The binder covers a patch of β-strands, flanked by helices and loops, on an acyl-CoA thioester hydrolase from Actinomycetota. It is a nanobody, and it meets this surface with its three variable loops (CDR1, CDR2 and CDR3) and part of its framework.

Target sequence: MDSGPNPLVSAVPRPHPARRDAHLYPVHHPIDARFGDMDANGHLNNVALESLHENTRATLNRRVFPDVYDRTTRRLRIVTSTIVVHYLREAPWPSVIDTAVGIGHVGRTSFVASTGLFLGKDCISLCDTVLVLLDDDGPTPIPDDARARLEELRLTASR

Starting nanobody: EVQLVESGGGLVQAGGSLRLSCAASGFTFSSYLMGWYRQAPGKQRVVVASIDRLDFIDYPDSVKGRFTISRDNAKNTVYLQMNSLKPEDTAVYYCAKTDYGKPTKRHWGQGTQVTVSS

Structure prediction before any mutation:
């Protein structure tokens, strides 16, 4: 089948194979799958998997940007620009999902949080999320201290 | 050999506090994710706290604000401070070491009983 790129559609690259290795990621924590998140086929639905990716990003973001989640007077916000999710295997209930996160890229006003969901040997899902830091006037540069914290958590292919 | 030994469980009145300890040996303690799990009768084992090698910490909503995980790398010990205990916290509590690999492996202690009376 000859199906060259459609210019009306954004390309979605396949994840690098190293992304399926839990050791790639600097930050991990386990989360219990919830029965209420099952679809009719007995697997966590796609929205539930994305919600696990979101929780994993939030854990990292709270440490990098502690004031954003405190709702103090600073008026900085983190908003999602783009989410790319790859659903690779199904996950059952009950289960403990091992979640993982690191930083894929650090731009001037934005960064990429890169997450993986694991169950034993299986990589269930991968996600790349472009997040933008905003003030009242729009996108704003990442402060130097937060930038340093993001850089410490970058994914790096060893060797 | 990996060994994890929990202590500090017992019977406590609702609203009370307990501190669990987990003494670890047989591995480079500071290099692994440590966690506390609990299992109530007739239910599956669930996570209640985790601390990774970079000291990132997570809790489920059911215990957030009441439970605190910490680690002392000099003593190879992980702790769980449990405050404002409720009868629904009654369970066997397990310390766990998680080795993220292919496959991910989790090593368990023997568990310590926590019973919260109303």
């Amino acid at each position: 089948m000859d199906s060259g790129p459609n210019p009306l559609v954004s390309a979605v690259p396949r994840p690098h194979p190293a992304r399926r290795d839990a050791h790639l990621y600097p930050v991990h924590h386990p989360i219990d799958a919830r029965f209420g998140d099952m679809d009719a086929n007995g697997h966590l639905n796609n929205v539930a998997l994305e919600s696990l990716h979101e929780n994993t990003r939030a854990t990292l973001n709270r440490r990098v940007f502690p004031d954003v989640y405190d709702r103090t007077t600073r008026r900085l916000r983190i908003v999602t620009s783009t989410i790319v999710v790859h659903y690779l295997r199904e996950a059952p209930w009950p289960s403990v999902i091992d979640t993982a996160v690191g930083i894929g890229h650090v731009g001037r006003t934005s960064f990429v949080a890169s997450t993986g969901l694991f169950l034993g040997k299986d990589c269930i899902s991968l996600c790349d999320t472009v997040l933008v830091l905003l003030d009242d006037d729009g996108p704003t540069p990442i402060p130097d201290d937060a930038r340093a914290r993001l850089e410490e958590l970058r994914l790096t292919a060893s060797r | 050999e990996v060994q994890l030994v929990e202590s500090g469980g017992g019977l406590v009145q609702a609203g009370g506090s307990l501190r669990l300890s987990c003494a670890a040996s047989g591995f480079t303690f500071s290099s692994y994710l440590m966690g506390w799990y609990r299992q109530a009768p007739g239910k599956q084992r669930v996570v209640v706290a985790s601390i990774d090698r970079l000291d990132f910490i997570d809790y489920p909503d059911s215990v957030k604000g009441r439970f605190t995980i910490s680690r002392d790398n000099a003593k190879n010990t992980v702790y769980l401070q449990m405050n404002s205990l409720k009868p629904e916290d009654t369970a066997v509590y397990y310390c766990a070491k998680t080795d993220y690999g292919k496959p991910t492996k989790r090593h368990w202690g023997q568990g310590t009983q926590v019973t919260v009376s109303s």

All structures here are computer models, and the effects on binding are predicted from them rather than measured. Numbering is sequential along each chain, not an antibody scheme. Residues belong to the binder unless marked as the target's. Each mutant is compared with the parent sequence, the best design up to that point.

## Mutant 1: CDR2 and CDR3

The predicted affinity conferred by Asp55→Gly/Gly101→Gln exceeds that of the parent sequence. Position 55 grazes target Arg63 before and after, while position 101 stays near target His23 and loses a faint contact with target Gly120. Elsewhere, framework Tyr37 and Val47 gain contacts with target Val96 and Ile31 respectively, and Lys102 leaves target Asp21. These shifts do not clearly explain the gain. Both changes are carried forward.

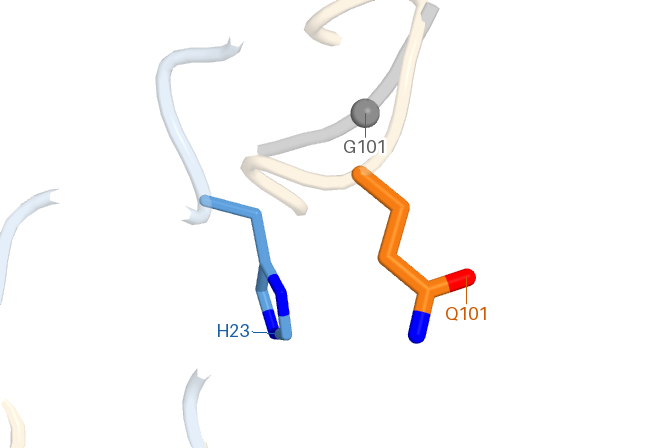
Gly101→Gln beside target His23, with the old residue gray, the new side chain orange and the target blue. In every panel, a dashed line is a polar contact in that particular model; the text goes by what most predictions agree on, which may be fewer bonds.

## Mutant 2: CDR2 and CDR3

I'd call Leu54→His/Tyr100→Val a heavy loser for predicted binding. Leu54 rests on target Pro26. Tyr100 lies against target Ala22, His28 and Asp98 and hydrogen-bonds to that aspartate. Valine has neither the reach nor the hydroxyl for this job, though the mutant yields no reliable complex to inspect.

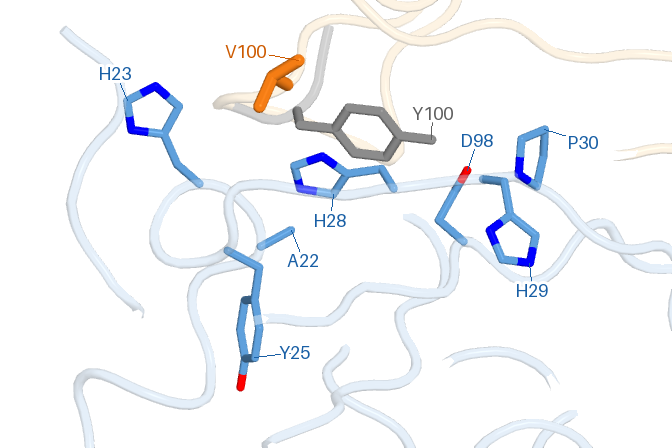
Tyr100→Val, overlaid on the parent pose, near target Ala22, His28 and Asp98.

## Mutant 3: Two glycines

The Leu33→Gly/Gln101→Gly variant is predicted to bind much less strongly, and its placement is uncertain. Leu33, in CDR1, covers target His28 and Pro30, and glycine would leave those rings bare. The other change restores the starting residue near target His23.

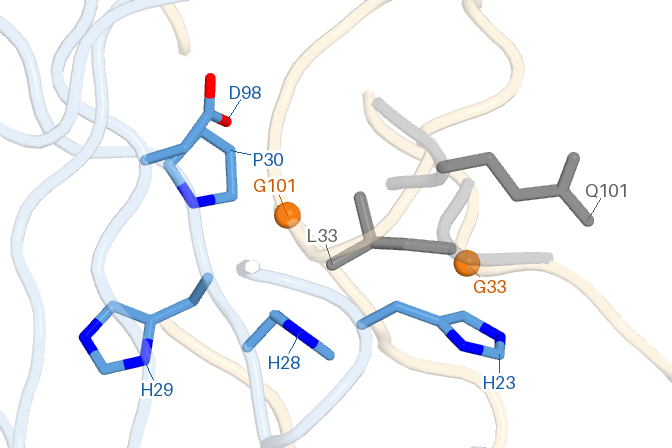
Leu33→Gly/Gln101→Gly on the parent pose, with target His23, His28 and Pro30.

## Mutant 4: CDR1 and CDR2

The computed affinity of Leu33→Gly/Asp58→Asn trails far behind that of the parent sequence, with no dependable pose. Asparagine keeps roughly the shape of Asp58, which sits against target His29, but removes its charge. Two large losses now share Leu33→Gly, suggesting that the leucine's packing matters, although neither isolates it.

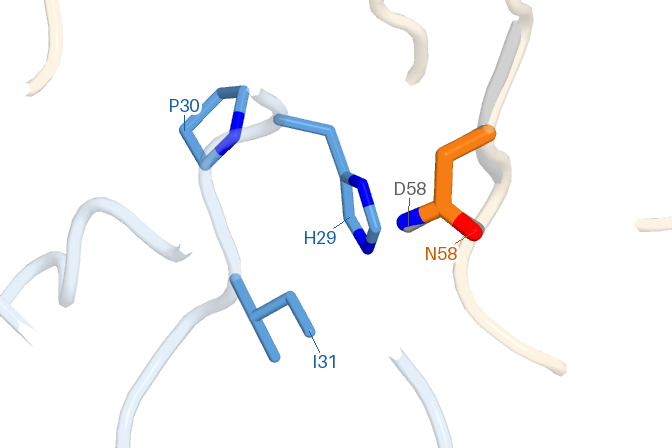
Asp58→Asn on the parent pose, beside target His29, Pro30 and Ile31.

## Mutant 5: An arginine and a hydroxyl

I'd call Arg53→Gly/Tyr100→Phe a big loser for modelled binding. Arg53, in CDR2, only brushes target Pro26. Phenylalanine keeps the ring at 100 but lacks the hydroxyl that bonds to target Asp98. That is a plausible cause, but glycine could also loosen CDR2, and there is no trustworthy pose to consult.

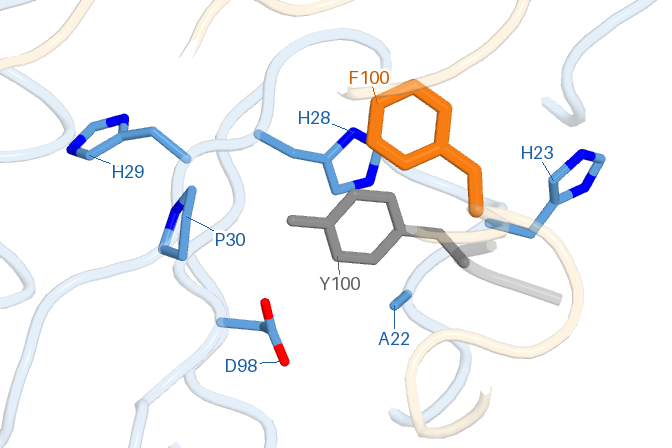
Tyr100→Phe on the parent pose, near target Ala22, His28 and Asp98.

## Mutant 6: A ring and a charge

The Phe56→Ser/Arg106→Gly variant is expected to bind far more weakly and cannot be placed reliably. Phe56, in CDR2, nestles among target Val27, Arg63 and Leu153. Arg106, in CDR3, touches target Val96 and forms a salt bridge with target Asp98. The small replacements can fill neither role, so either could be responsible.

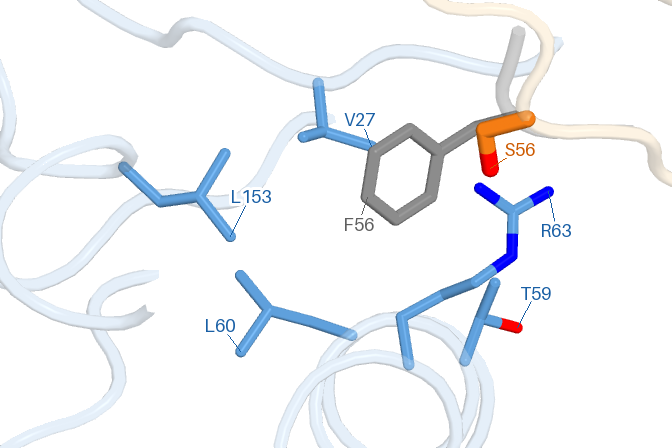
Phe56→Ser on the parent pose, among target Val27, Arg63 and Leu153.

## Mutant 7: Two new charges

The predicted affinity of Ser50→Arg/Tyr100→Glu falls far below that of the parent sequence. Ser50, in CDR2, lies against target Pro30, where arginine may not fit, and glutamate at 100 would bring a like charge toward target Asp98. Without a credible model of the complex, both remain inferences.

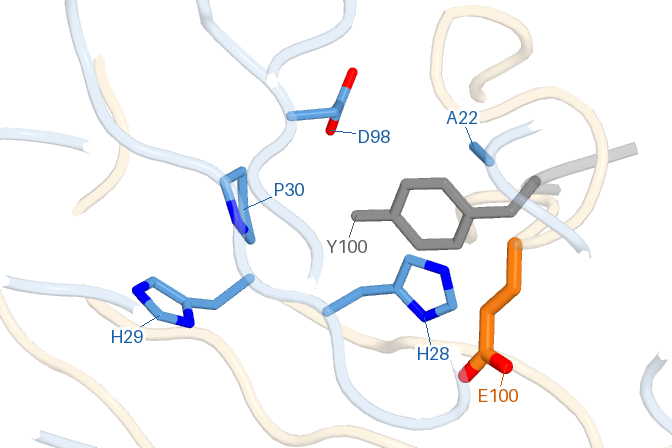
Tyr100→Glu on the parent pose, near target His28 and Asp98.

## Mutant 8: Two nonpolar side chains

I'd call Leu54→Met/Thr104→Ile a big winner for predicted binding. Thr104, in CDR3, touches target Gly120 and shares a backbone hydrogen bond with it. Isoleucine keeps both interactions and also reaches target Ala22, Asp98 and Phe118. It is β-branched like threonine, so it may preserve the loop's shape while burying more nonpolar surface. Tyr100 also gains a backbone-to-backbone bond with target His23.

Met54 trades leucine's packing on target Pro26 for glancing contacts with target Pro26, Arg63, Glu152 and Leu153. Ile104 looks the likelier contributor, but it is not tested alone. Both changes join the parent sequence.

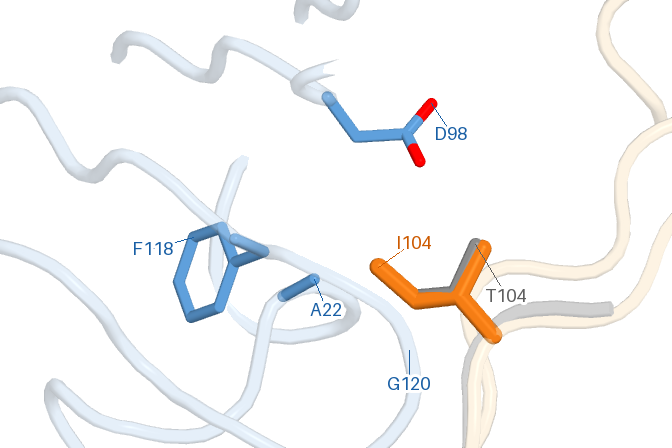
Thr104→Ile among target Ala22, Asp98, Phe118 and Gly120.

## Mutant 9: The interface rim

The Met54→Val/Lys102→Glu variant is predicted to bind much less strongly. Valine retains only a faint contact with target Arg63. Lys102 skims target Arg20 and Lys121, so glutamate might seem attractive, yet it merely grazes the lysine and forms no salt bridge. Elsewhere, Val47 loses its packing on target Asp32, Phe56 leaves target Thr59, and Tyr100 loses its backbone bond to target His23.

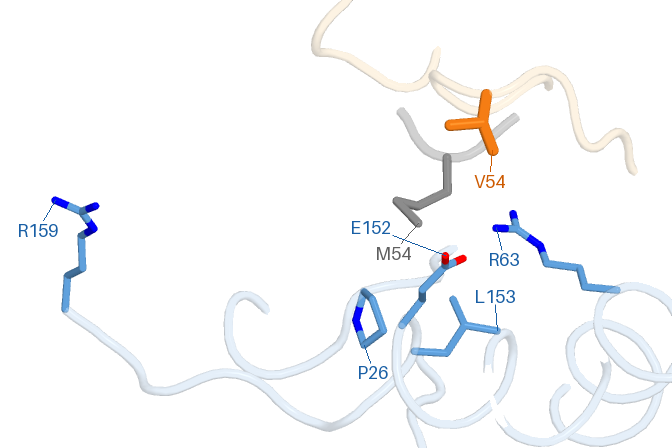
Met54→Val near target Pro26, Arg63, Glu152 and Leu153.

## Mutant 10: Within CDR3

The modelled affinity of Lys102→Trp/Ile104→Leu trails that of the parent sequence by a wide margin, and the pose is doubtful. Leucine branches one carbon farther out than isoleucine and may fit less well against target Ala22 and Phe118. Bulky tryptophan near target Arg20 and Lys121 could equally be the cause.

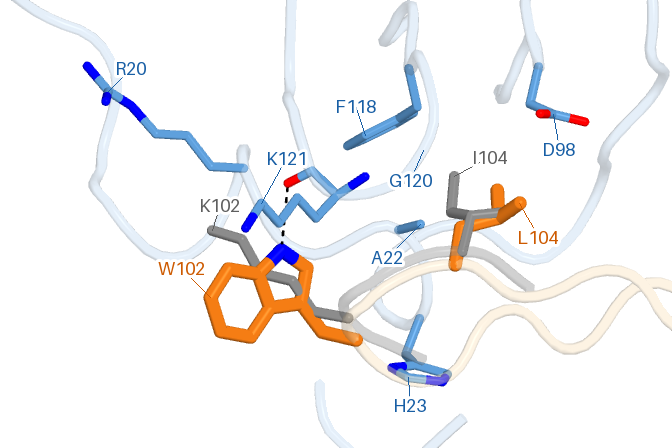
Lys102→Trp/Ile104→Leu with target Arg20, Ala22, Phe118 and Lys121.

## Mutant 11: Both ends of CDR2

I'd call Ser50→Gln/Asp58→Leu a major loser for computed binding. No convincing complex emerges. Glutamine, like arginine earlier, may crowd target Pro30, while leucine removes the carboxylate next to target His29.

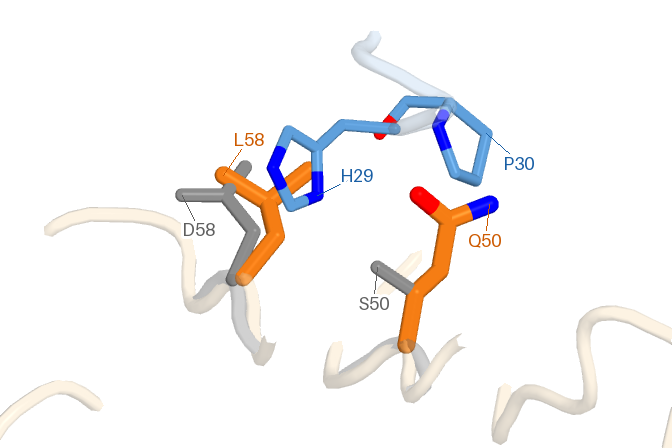
Ser50→Gln/Asp58→Leu on the parent pose, beside target His29 and Pro30.

## Mutant 12: Adjacent leucines

The Phe56→Leu/Ile57→Leu variant is expected to bind less strongly. Leu56 still meets target Thr59 and Arg63 but misses target Val27 and Leu153, suggesting that it fills this site less fully than the ring. Position 57 loses its slight touch on target His29. Hydrogen bonds from Asp52 to target His28 and from the Gly55 backbone to target Arg63 also disappear, although Met54 settles against that arginine.

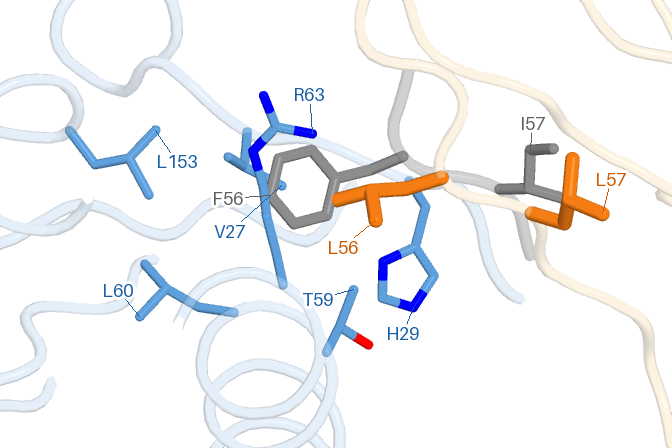
Phe56→Leu/Ile57→Leu with target Val27, His29, Thr59, Arg63 and Leu153.

## Mutant 13: Within CDR2

The predicted affinity conferred by Asp52→Ser/Phe56→Met is far below that of the parent sequence. Serine may be too short to keep Asp52's hydrogen bond to the backbone of target His28, and flexible methionine may be a poor substitute for a flat ring. The pose is too uncertain to check either idea.

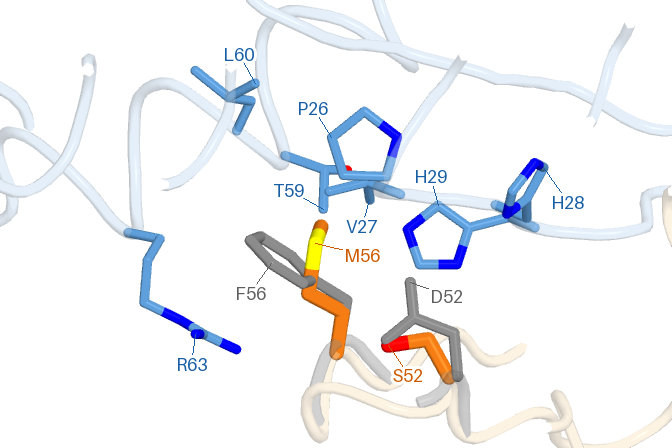
Asp52→Ser/Phe56→Met on the parent pose, near target Val27, His28 and Arg63.

## Mutant 14: Two added rings

I'd call Asp58→His/Thr98→Tyr a heavy loser for predicted binding. His58 keeps target His29 and adds target Ile31. In CDR3, Thr98 only skirts target Asp98, whereas tyrosine lies on target Pro30. However, Leu33 loses that proline, Val47 its packing on target Asp32, and Asp52 its bond to target His28. The new contacts seem to displace more valuable ones.

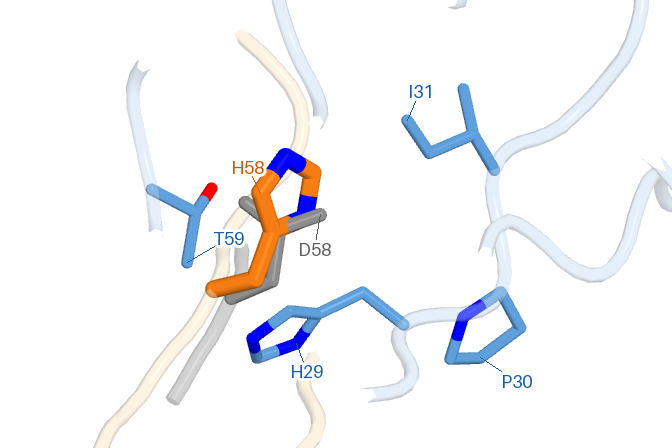
Asp58→His beside target His29, Pro30, Ile31 and Thr59.

## Mutant 15: Two tyrosines

The Phe56→Tyr/Asp58→Tyr variant is computed to bind far less strongly. Tyr56 gains target His29 but loses target Leu153, perhaps because its hydroxyl suits that nonpolar corner poorly. Tyr58, like histidine, reaches target Ile31 while giving up the negative charge. Tyr100's backbone bond to target His23 is also lost.

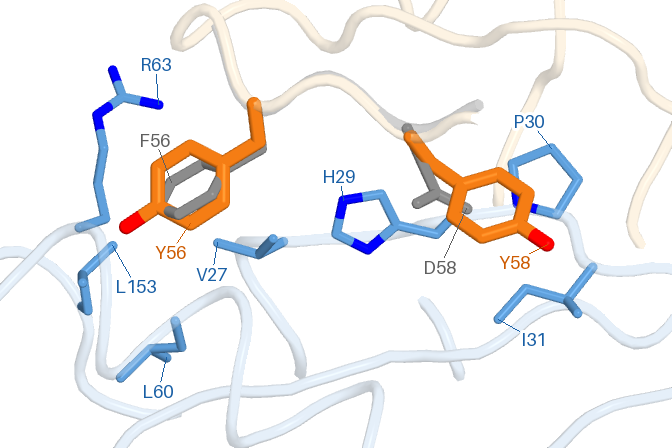
Phe56→Tyr/Asp58→Tyr with target Val27, His29, Ile31, Arg63 and Leu153.

## Mutant 16: Within CDR3

The expected affinity of Tyr100→His/Ile104→Met lags far behind that of the parent sequence. Histidine stays against target Ala22 and His28 but no longer touches or hydrogen-bonds to target Asp98. Methionine keeps target Asp98 and Gly120 as neighbors, yet loses target Ala22, Phe118 and the backbone bond to Gly120. Both changes plausibly contribute.

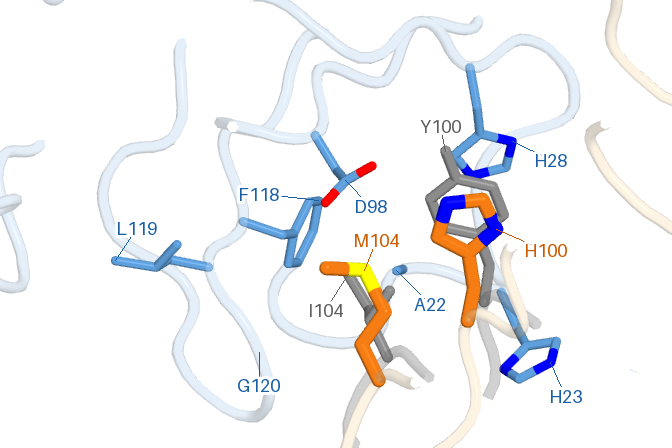
Tyr100→His/Ile104→Met among target Ala22, His28, Asp98, Phe118 and Gly120.

## Mutant 17: A lysine and a proline

I'd call Arg53→Lys/Ile104→Pro a big loser for modelled binding. Lys53 gives up a marginal contact with target Pro26. Pro104 touches only target Asp98 and, lacking a backbone NH, cannot donate a hydrogen bond to target Gly120. Asp52's bond to target His28 goes too, and a new salt bridge from Lys102 to target Asp21 does not appear to compensate.

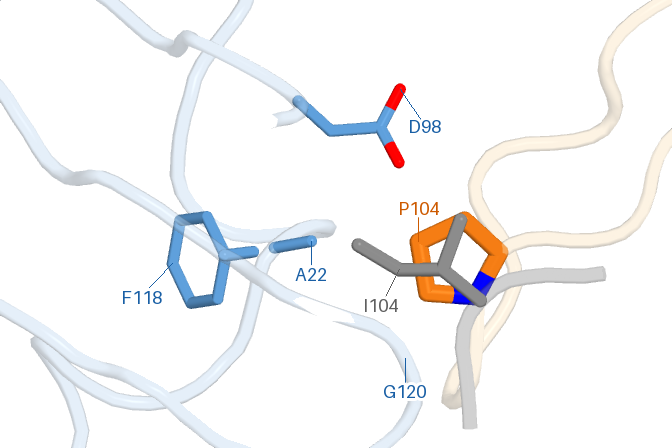
Ile104→Pro with target Ala22, Asp98, Phe118 and Gly120.

## What this target wants

The best design carries Asp55→Gly/Gly101→Gln and Leu54→Met/Thr104→Ile, and its predicted binding is far better than that of the starting nanobody.

Final sequence: EVQLVESGGGLVQAGGSLRLSCAASGFTFSSYLMGWYRQAPGKQRVVVASIDRMGFIDYPDSVKGRFTISRDNAKNTVYLQMNSLKPEDTAVYYCAKTDYQKPIKRHWGQGTQVTVSS

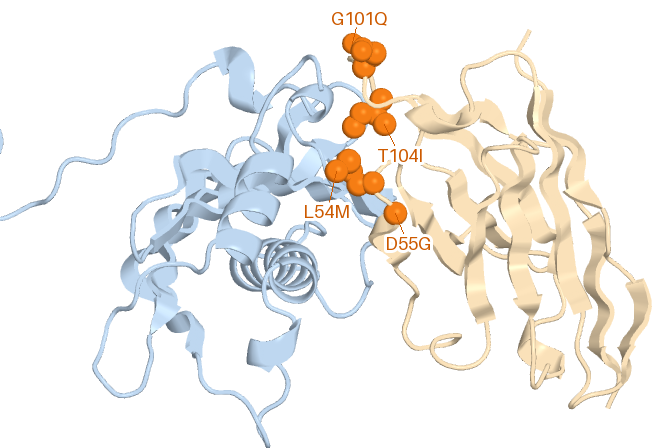
The final complex, with the target pale blue, the binder pale orange and side chains that differ from the start as orange spheres.

Because every mutant pairs two changes, preferences at single positions are inferences. In CDR3, the predictions favor tyrosine at 100, with its ring on target Ala22 and His28 and its hydroxyl on target Asp98, and arginine at 106 to pair with the same aspartate. At 104 they favor nonpolar, β-branched isoleucine, which reaches target Phe118 while keeping the backbone bond to target Gly120.

Along the target strand from Val27 to Asp32, they favor hydrophobic Leu33, small Ser50, aspartates at 52 and 58, and an unsubstituted phenyl ring at 56 spanning target Val27, Thr59, Arg63 and Leu153. Framework Gln44, Val46 and Val47 also make contact but are untested. The peripheral positions 54, 55 and 101 accept methionine, glycine and glutamine.

The predictions argue against stripping the side chain from 33, enlarging 50, removing the charge at 58, or replacing Phe56, Tyr100 or Ile104 even with close relatives. They also disfavor extra bulk that gains contacts at the expense of existing packing and hydrogen bonds to the target's backbone.